Mutating an antibody Fv against a DUF3168 domain-containing protein

Our target is a DUF3168 domain-containing protein from Enterobacteriaceae: MTEDDLYPLLASLAGGKVYPYVAPLGSDGQPSIAPPWVIFSIITNVAADVLCGQAESVVSVQVDVYSSAITEARTIRDMALDAVQMLKPESIVKTPGYETDLRYHRATLEFQLTV

Our starting Fv, numbered sequentially along each chain, is: VH: QVQLLESGAVLARPGTSVKISCKASGFTLRFLLFHWVKQRPGQGLEWIGGNLVLFEFEMYDPKFQGRVTITADTSTSTVFMELSSLRSEDTAVYYCARQENEFDDYWGQGTLVTVSS VL: DIQMTQSPSSLSASVGDRVTITCKASQDVYKLVSWYQQKPEKAPKSLIYYQLPDEDGVPSRFSGSGSGTDYTLTISSLQPEDFATYYCLQMYGIMFTFGGGTKVEIK

Co-folded model of the target and the binder:
Amino acid sequence: MTEDDLYPLLASLAGGKVYPYVAPLGSDGQPSIAPPWVIFSIITNVAADVLCGQAESVVSVQVDVYSSAITEARTIRDMALDAVQMLKPESIVKTPGYETDLRYHRATLEFQLTV
Amino acid sequence: QVQLLESGAVLARPGTSVKISCKASGFTLRFLLFHWVKQRPGQGLEWIGGNLVLFEFEMYDPKFQGRVTITADTSTSTVFMELSSLRSEDTAVYYCARQENEFDDYWGQGTLVTVSS
Amino acid sequence: DIQMTQSPSSLSASVGDRVTITCKASQDVYKLVSWYQQKPEKAPKSLIYYQLPDEDGVPSRFSGSGSGTDYTLTISSLQPEDFATYYCLQMYGIMFTFGGGTKVEIK
Repeated sequence: MTEDDLYPLLASLAGGKVYPYVAPLGSDGQPSIAPPWVIFSIITNVAADVLCGQAESVVSVQVDVYSSAITEARTIRDMALDAVQMLKPESIVKTPGYETDLRYHRATLEFQLTV
Repeated sequence: QVQLLESGAVLARPGTSVKISCKASGFTLRFLLFHWVKQRPGQGLEWIGGNLVLFEFEMYDPKFQGRVTITADTSTSTVFMELSSLRSEDTAVYYCARQENEFDDYWGQGTLVTVSS
Repeated sequence: DIQMTQSPSSLSASVGDRVTITCKASQDVYKLVSWYQQKPEKAPKSLIYYQLPDEDGVPSRFSGSGSGTDYTLTISSLQPEDFATYYCLQMYGIMFTFGGGTKVEIK
């Protein structure tokens, strides 16, 4: 599982402002794009031993939605969950937040995939 | 001012190629997903494909796969669509588009391509 | 490939009428459906995006609803500026698919 496998499913969110790991930044180190935007991150977790020589990996995915409006952030996060349904996500966690330095609401989605 | 400005109308012969440009003013092309949409005279909308420069990402409707190429030049802030092996059914208006947010779109004015028999 | 079957292809209506346009997807698209309005000689315009609440820029008479394979655009009281062609768009798959369109004409 790479960014190229996940991005096409999320690409329509937030007006196409969907990026891996970090938003585009300006010279001041602040985001150079207007909200809303979506950040996604892929974290590989090494899963369970296999005695027969085939390993399964559990991949954790995090999707962070940033917006000046909490309702918009939550709506786009729920769209993200719907958009990845063909991957059959498991262990779904939704977390609210606020980025004080950016002055934006954050809505976070986490889920796991067995690959 | 943010806008999408497409190249002018084209008259082409069957079997040739056409390359349409879409100049994006007022934003950084590299970070935005762009789409191309076809509309034959008197008919509905048909999605062709999309491109995001940041990931070197391209996706195309299978009906156009192999005949269409979407590219971008960030130095001139221009997205391109090239359609090869032109046929009479390729006579259409071609729009470039990007979405600003969930409720606002930016669309080019449309480029009429006429494939003469 | 996900197909969107839009109906009706055209309809005639009067100002003040309630208008309903439907799209049927070939599979579950998990509400990832948008609606576009196009007036003659103009580019399409986004009208409803993922059934989001009407926040601004879209008159409250427009609403989208549906789930699974069945999606509906409703115009609660048709206005003179609403005579146009309407399209659904599914955004669930790796590629997007428009419905065939519905032309709304003056009766």

Every structure and every verdict on binding here comes from a prediction, not a measurement.

Mutant 1. We begin with heavy L54M/light Y50R. Heavy L54 rests on target Y19, while light Y50 lies against target M79 and hydrogen-bonds to D82. This mutant is predicted to be a far worse binder than its parent, the starting design, which we keep. No reliable pose emerges. Losing the aromatic ring on M79 may outweigh any attraction between arginine and D82, but we cannot separate the two mutations.

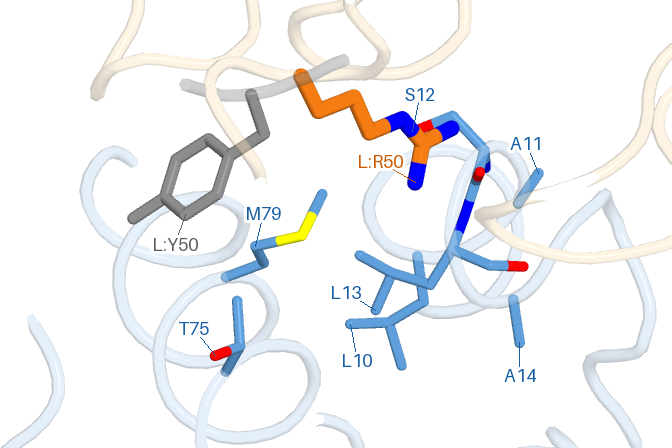
Light Y50R is overlaid on the parent's pose, with the old side chain gray, the new one orange, and target L10 through A14, T75 and M79 blue. Throughout, dashed lines are the polar contacts of just the one model drawn; the text goes by what most predictions agree on, which may be fewer bonds.

Mutant 2. Next comes heavy F57D/light L52F. Heavy F57 touches target Y7 and P8, and light L52 touches target T75. With these mutations, the complex is expected to be far less stable, so the parent stays. The model cannot place this mutant with confidence. A carboxylate is plausibly a poor partner for two rings, though the bulkier phenylalanine could also contribute.

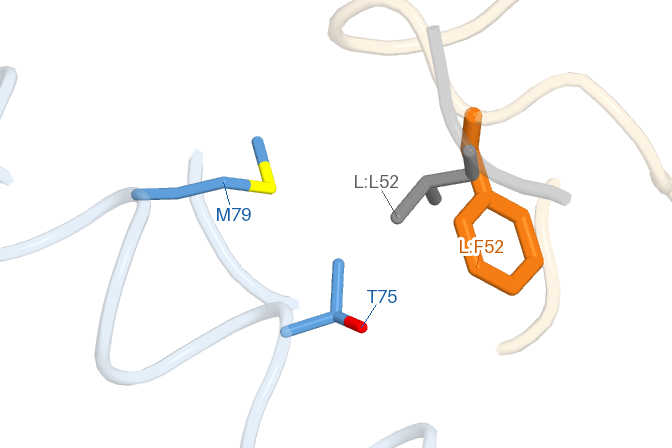
Light L52F is overlaid on the parent's pose beside target T75 and M79.

Mutant 3. Now take heavy L32Y, in CDR-H1, where leucine only grazes target K17. Predicted binding after this mutation: improved. The tyrosine lies against K17, probably because its longer ring reaches the lysine's hydrocarbon stem. Elsewhere, light Y92 picks up target Q85, and light L32 loses target M79. This becomes the parent.

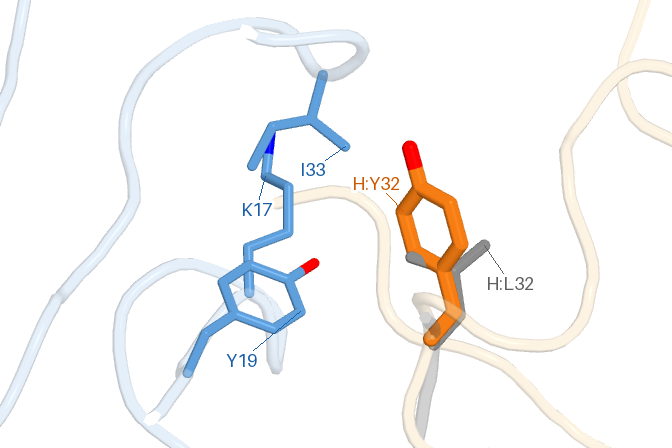
Heavy L32Y appears with target K17, Y19 and I33.

Mutant 4. Heavy F57Y adds a hydroxyl to the CDR-H2 ring that sits on target Y7 and P8. The mutant is modelled as about as good a binder as the parent. Tyrosine keeps both contacts and also reaches target D4, which suggests that the ring does the useful work. We keep phenylalanine.

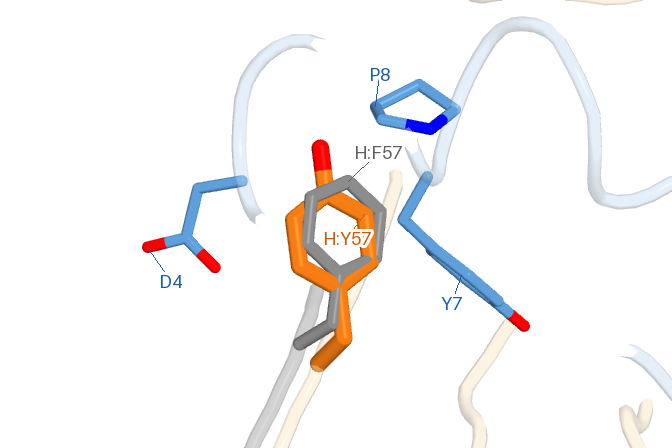
Heavy F57Y appears with target D4, Y7 and P8.

Mutant 5. Light L52H changes a CDR-L2 leucine that now just brushes target T75. If the binder acquires it, the complex is expected to be about as stable as before. Histidine meets T75 more fully, and light L32 regains target M79, but these contacts apparently add little. The parent stays.

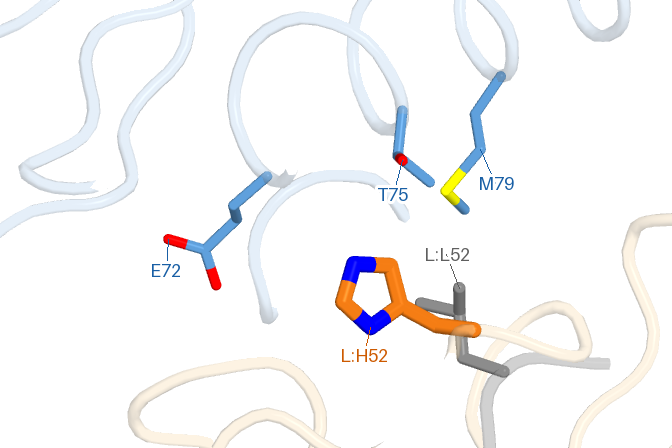
Light L52H is shown near target E72, T75 and M79.

Mutant 6. Consider light K31G/Y49L. Light K31 scarcely reaches target D82. Light Y49, a framework residue, lies on target M79 and hydrogen-bonds to the backbone of S12. Computed binding after the pair: sharply reduced, and we discard it. There is no trustworthy pose to inspect. Leucine cannot make tyrosine's hydrogen bond, and glycine may loosen CDR-L1, so either could be responsible.

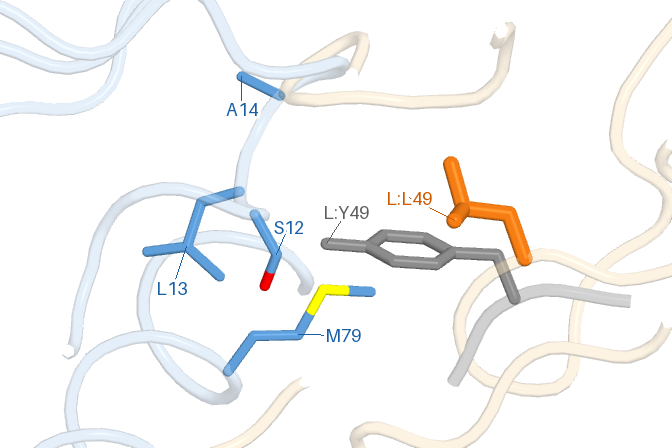
Light Y49L is overlaid on the parent's pose beside target S12, L13, A14 and M79.

Mutant 7. Heavy L52I exchanges isomers in CDR-H2, where leucine contacts target Y7. This mutant is predicted to bind better than the parent, and it takes over. Isoleucine touches the same Y7, so the contacts do not explain the gain. Perhaps branching closer to the backbone steadies the loop.

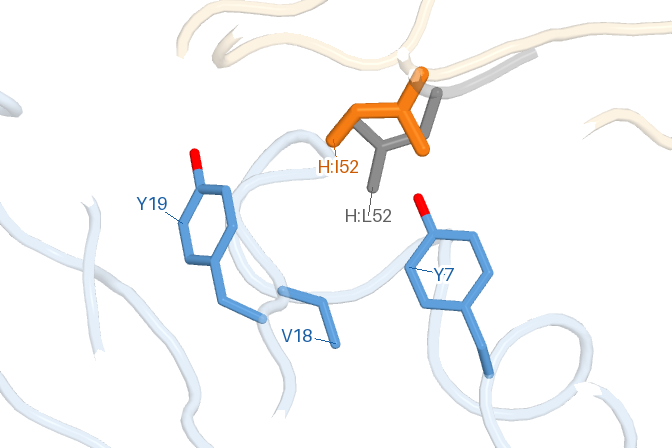
Heavy L52I appears with target Y7, V18 and Y19.

Mutant 8. We turn to heavy F55M/light Y92L. Heavy F55 sits against target Y7 and P20. Light Y92, in CDR-L3, covers target A83, Q85 and M86 and hydrogen-bonds to the M86 backbone. With both mutations, the modelled complex is more stable, and we carry them forward. The methionine touches target Y7 and Y19, while the leucine keeps only its packing against M86. Light Y50 gains target T75 and D78, and light L32 gains target M79, as contacts elsewhere with target P8, A11 and S12 drop away. Smaller side chains may let the light chain settle against the helix carrying M79, but neither mutation can claim the credit alone.

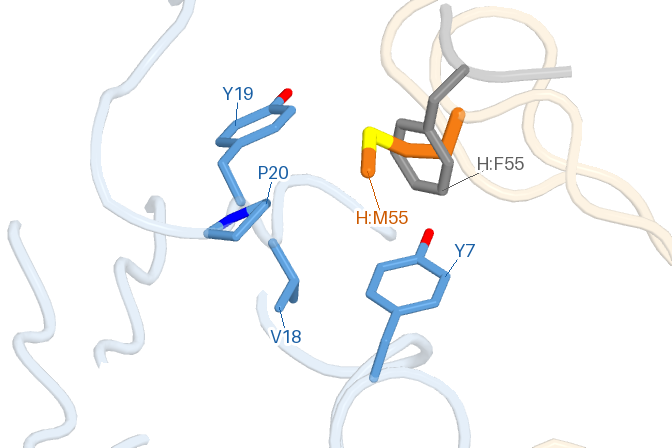
Heavy F55M appears with target Y7, V18, Y19 and P20, with the earlier binder overlaid on the mutant's pose.

Mutant 9. Next is light Y50E/I94H. Light Y50 now spans target T75, D78, M79 and D82, hydrogen-bonding to the last, and light I94 touches target A11. Predicted binding after these mutations: greatly reduced, so the parent stands. No dependable pose is found. Glutamate would remove the ring and put negative charge beside two aspartates, a likely penalty, although the histidine may share the blame.

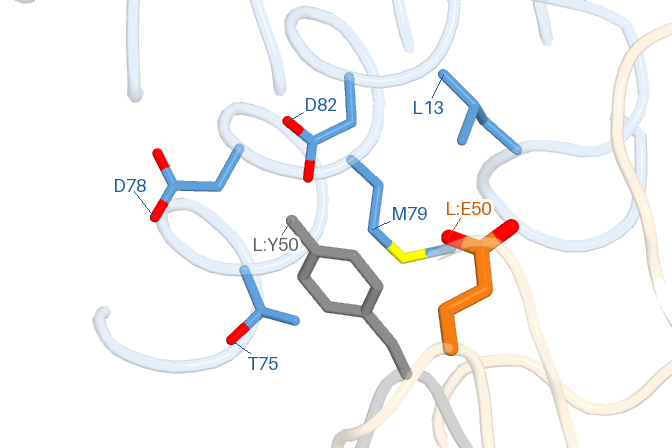
Light Y50E is overlaid on the parent's pose beside target L13, T75, D78, M79 and D82.

Mutant 10. Heavy L33K/light Y50P changes that same tyrosine, along with a CDR-H1 leucine that touches target S12 and shares a backbone hydrogen bond with G15. The mutant is computed to be a far worse binder than the parent, which we retain. Its placement is uncertain. Proline cannot supply tyrosine's reach or hydroxyl, and lysine may bury an unpaired charge, so both are suspects.

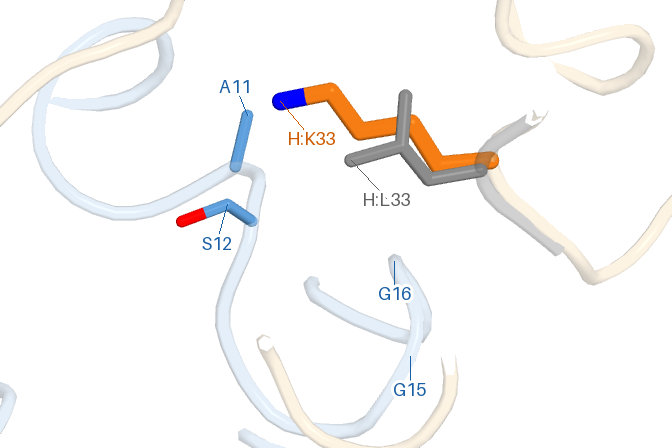
Heavy L33K is overlaid on the parent's pose beside target A11, S12, G15 and G16.

Mutant 11. Now take heavy N101F/light K31Y. Heavy N101, in CDR-H3, contacts target P36, and light K31 skims target D82. With this pair, the complex is expected to be less stable, and we leave it behind. Yet the phenylalanine reaches target A14, P36, E72 and I76, while the tyrosine still only skims D82. Light L92 gains target A83 and light I94 gains target P8, but light Y50 loses target D78. The added bulk may disturb the fit, or the lysine's charge may be missed.

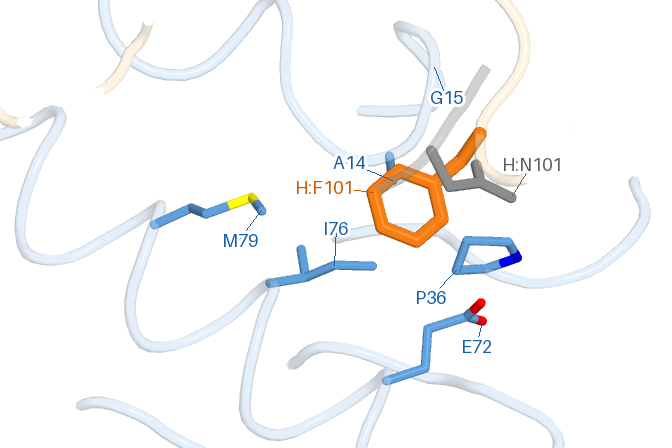
Heavy N101F is shown among target A14, G15, P36, E72, I76 and M79.

Mutant 12. Heavy F31D replaces a CDR-H1 ring that leans on target P24 and I33. Predicted binding after this mutation: essentially unchanged. Aspartate keeps I33 and trades P24 for target K17, so attraction to the lysine may offset the lost packing. The parent stays.

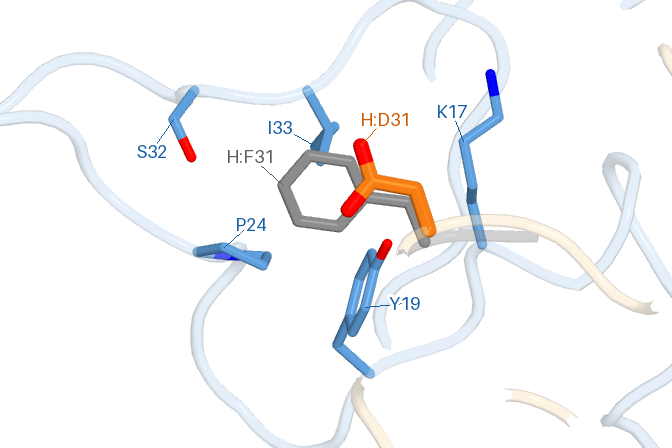
Heavy F31D appears with target K17, Y19, P24, S32 and I33.

Mutant 13. Heavy F31D/N101I changes both the ring on target P24 and I33 and the asparagine on target P36. This mutant is predicted to be a better binder, and it becomes the parent. The aspartate again meets target K17 and I33, and the isoleucine fits against A14, G15 and P36. Heavy Y32 adds a contact with target G15 and a hydrogen bond to K17, and heavy Q99 reaches target S12. Since F31D alone is neutral, N101I makes the difference, at least alongside that aspartate. A compact hydrophobic side chain probably suits this small nonpolar patch.

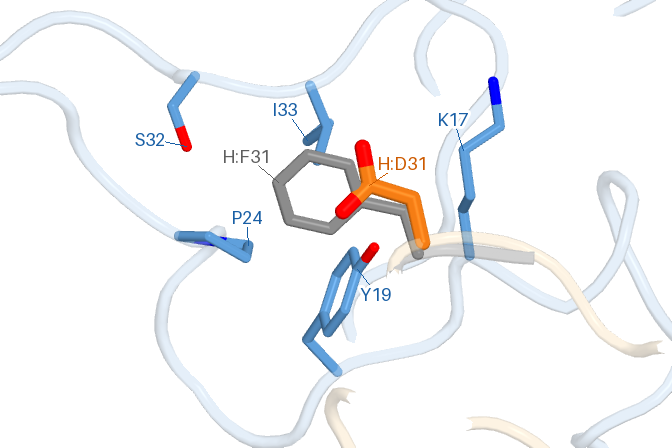
Heavy F31D, in the double mutant, appears with target K17, Y19, P24, S32 and I33.

Mutant 14. Light L92D changes a leucine that now only grazes target D82 and A83. With this mutation, the modelled complex is far less stable, so we keep leucine. The aspartate finds no lasting contact, and the pose shifts. Heavy D31 leaves target K17 and I33 for Y19 and P24, and heavy Y32 loses target G15. Repulsion from target D82 is a likely cause: a position with little contact can still be sensitive to charge.

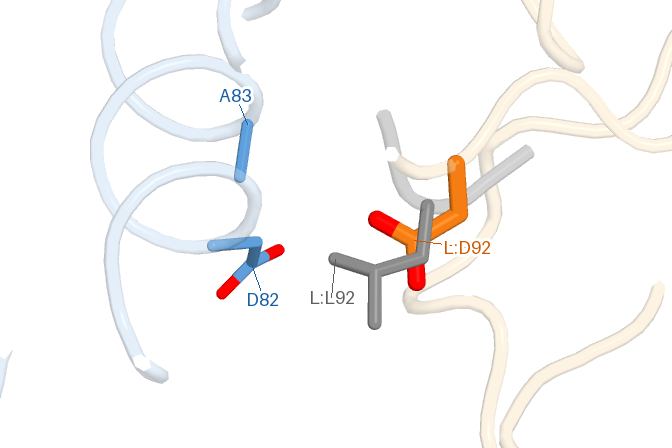
Light L92D is shown with target D82 and A83.

Mutant 15. Consider heavy L33M/light K31R. Heavy L33 touches target S12 and hydrogen-bonds to G15 through the backbone, while light K31 brushes target D82. Computed binding after the pair: about the same, and the parent stays. Methionine preserves both interactions and adds target A11, and arginine forms a salt bridge with D82. The cost of ordering two flexible side chains may cancel those gains.

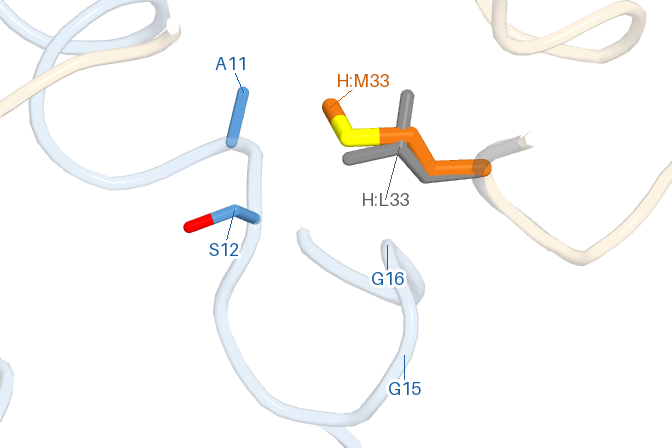
Heavy L33M appears with target A11, S12, G15 and G16.

The best design is therefore mutant 13, which carries heavy F31D/L32Y/L52I/F55M/N101I and light Y92L. Its interface is modelled with confidence, and it is predicted to bind far better than the starting Fv.

Its sequence is: VH: QVQLLESGAVLARPGTSVKISCKASGFTLRDYLFHWVKQRPGQGLEWIGGNIVLMEFEMYDPKFQGRVTITADTSTSTVFMELSSLRSEDTAVYYCARQEIEFDDYWGQGTLVTVSS VL: DIQMTQSPSSLSASVGDRVTITCKASQDVYKLVSWYQQKPEKAPKSLIYYQLPDEDGVPSRFSGSGSGTDYTLTISSLQPEDFATYYCLQMLGIMFTFGGGTKVEIK

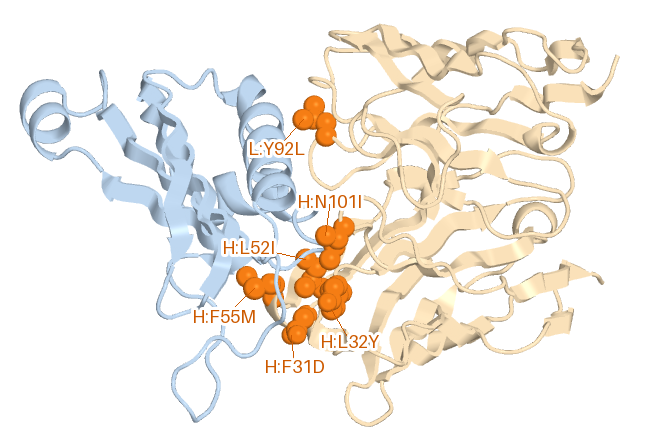
The final complex shows the target in pale blue and the binder in pale orange, with side chains that differ from the start as orange spheres.

So what does this target want? Along its helix from T75 to M86, the predictions favor aromatic and aliphatic cover from light Y30, L32, Y49 and Y50, with Y50 hydrogen-bonding to target D82. Around target Y7 and Y19, they favor hydrophobic heavy L54 and M55, isoleucine nearby at heavy 52, and an aromatic ring at heavy 57. Target K17 suits tyrosine at heavy 32 and tolerates aspartate at heavy 31. Target S12 and G15 accept leucine or methionine at heavy 33, and the patch at target A14, G15 and P36 suits isoleucine at heavy 101.

The clearest thing to avoid is aspartate at light 92, near target D82. The predictions also discourage replacing light Y49 or Y50, putting a charge at heavy 33 or 57, and placing a large ring at heavy 101, although each of those warnings rests on paired mutations.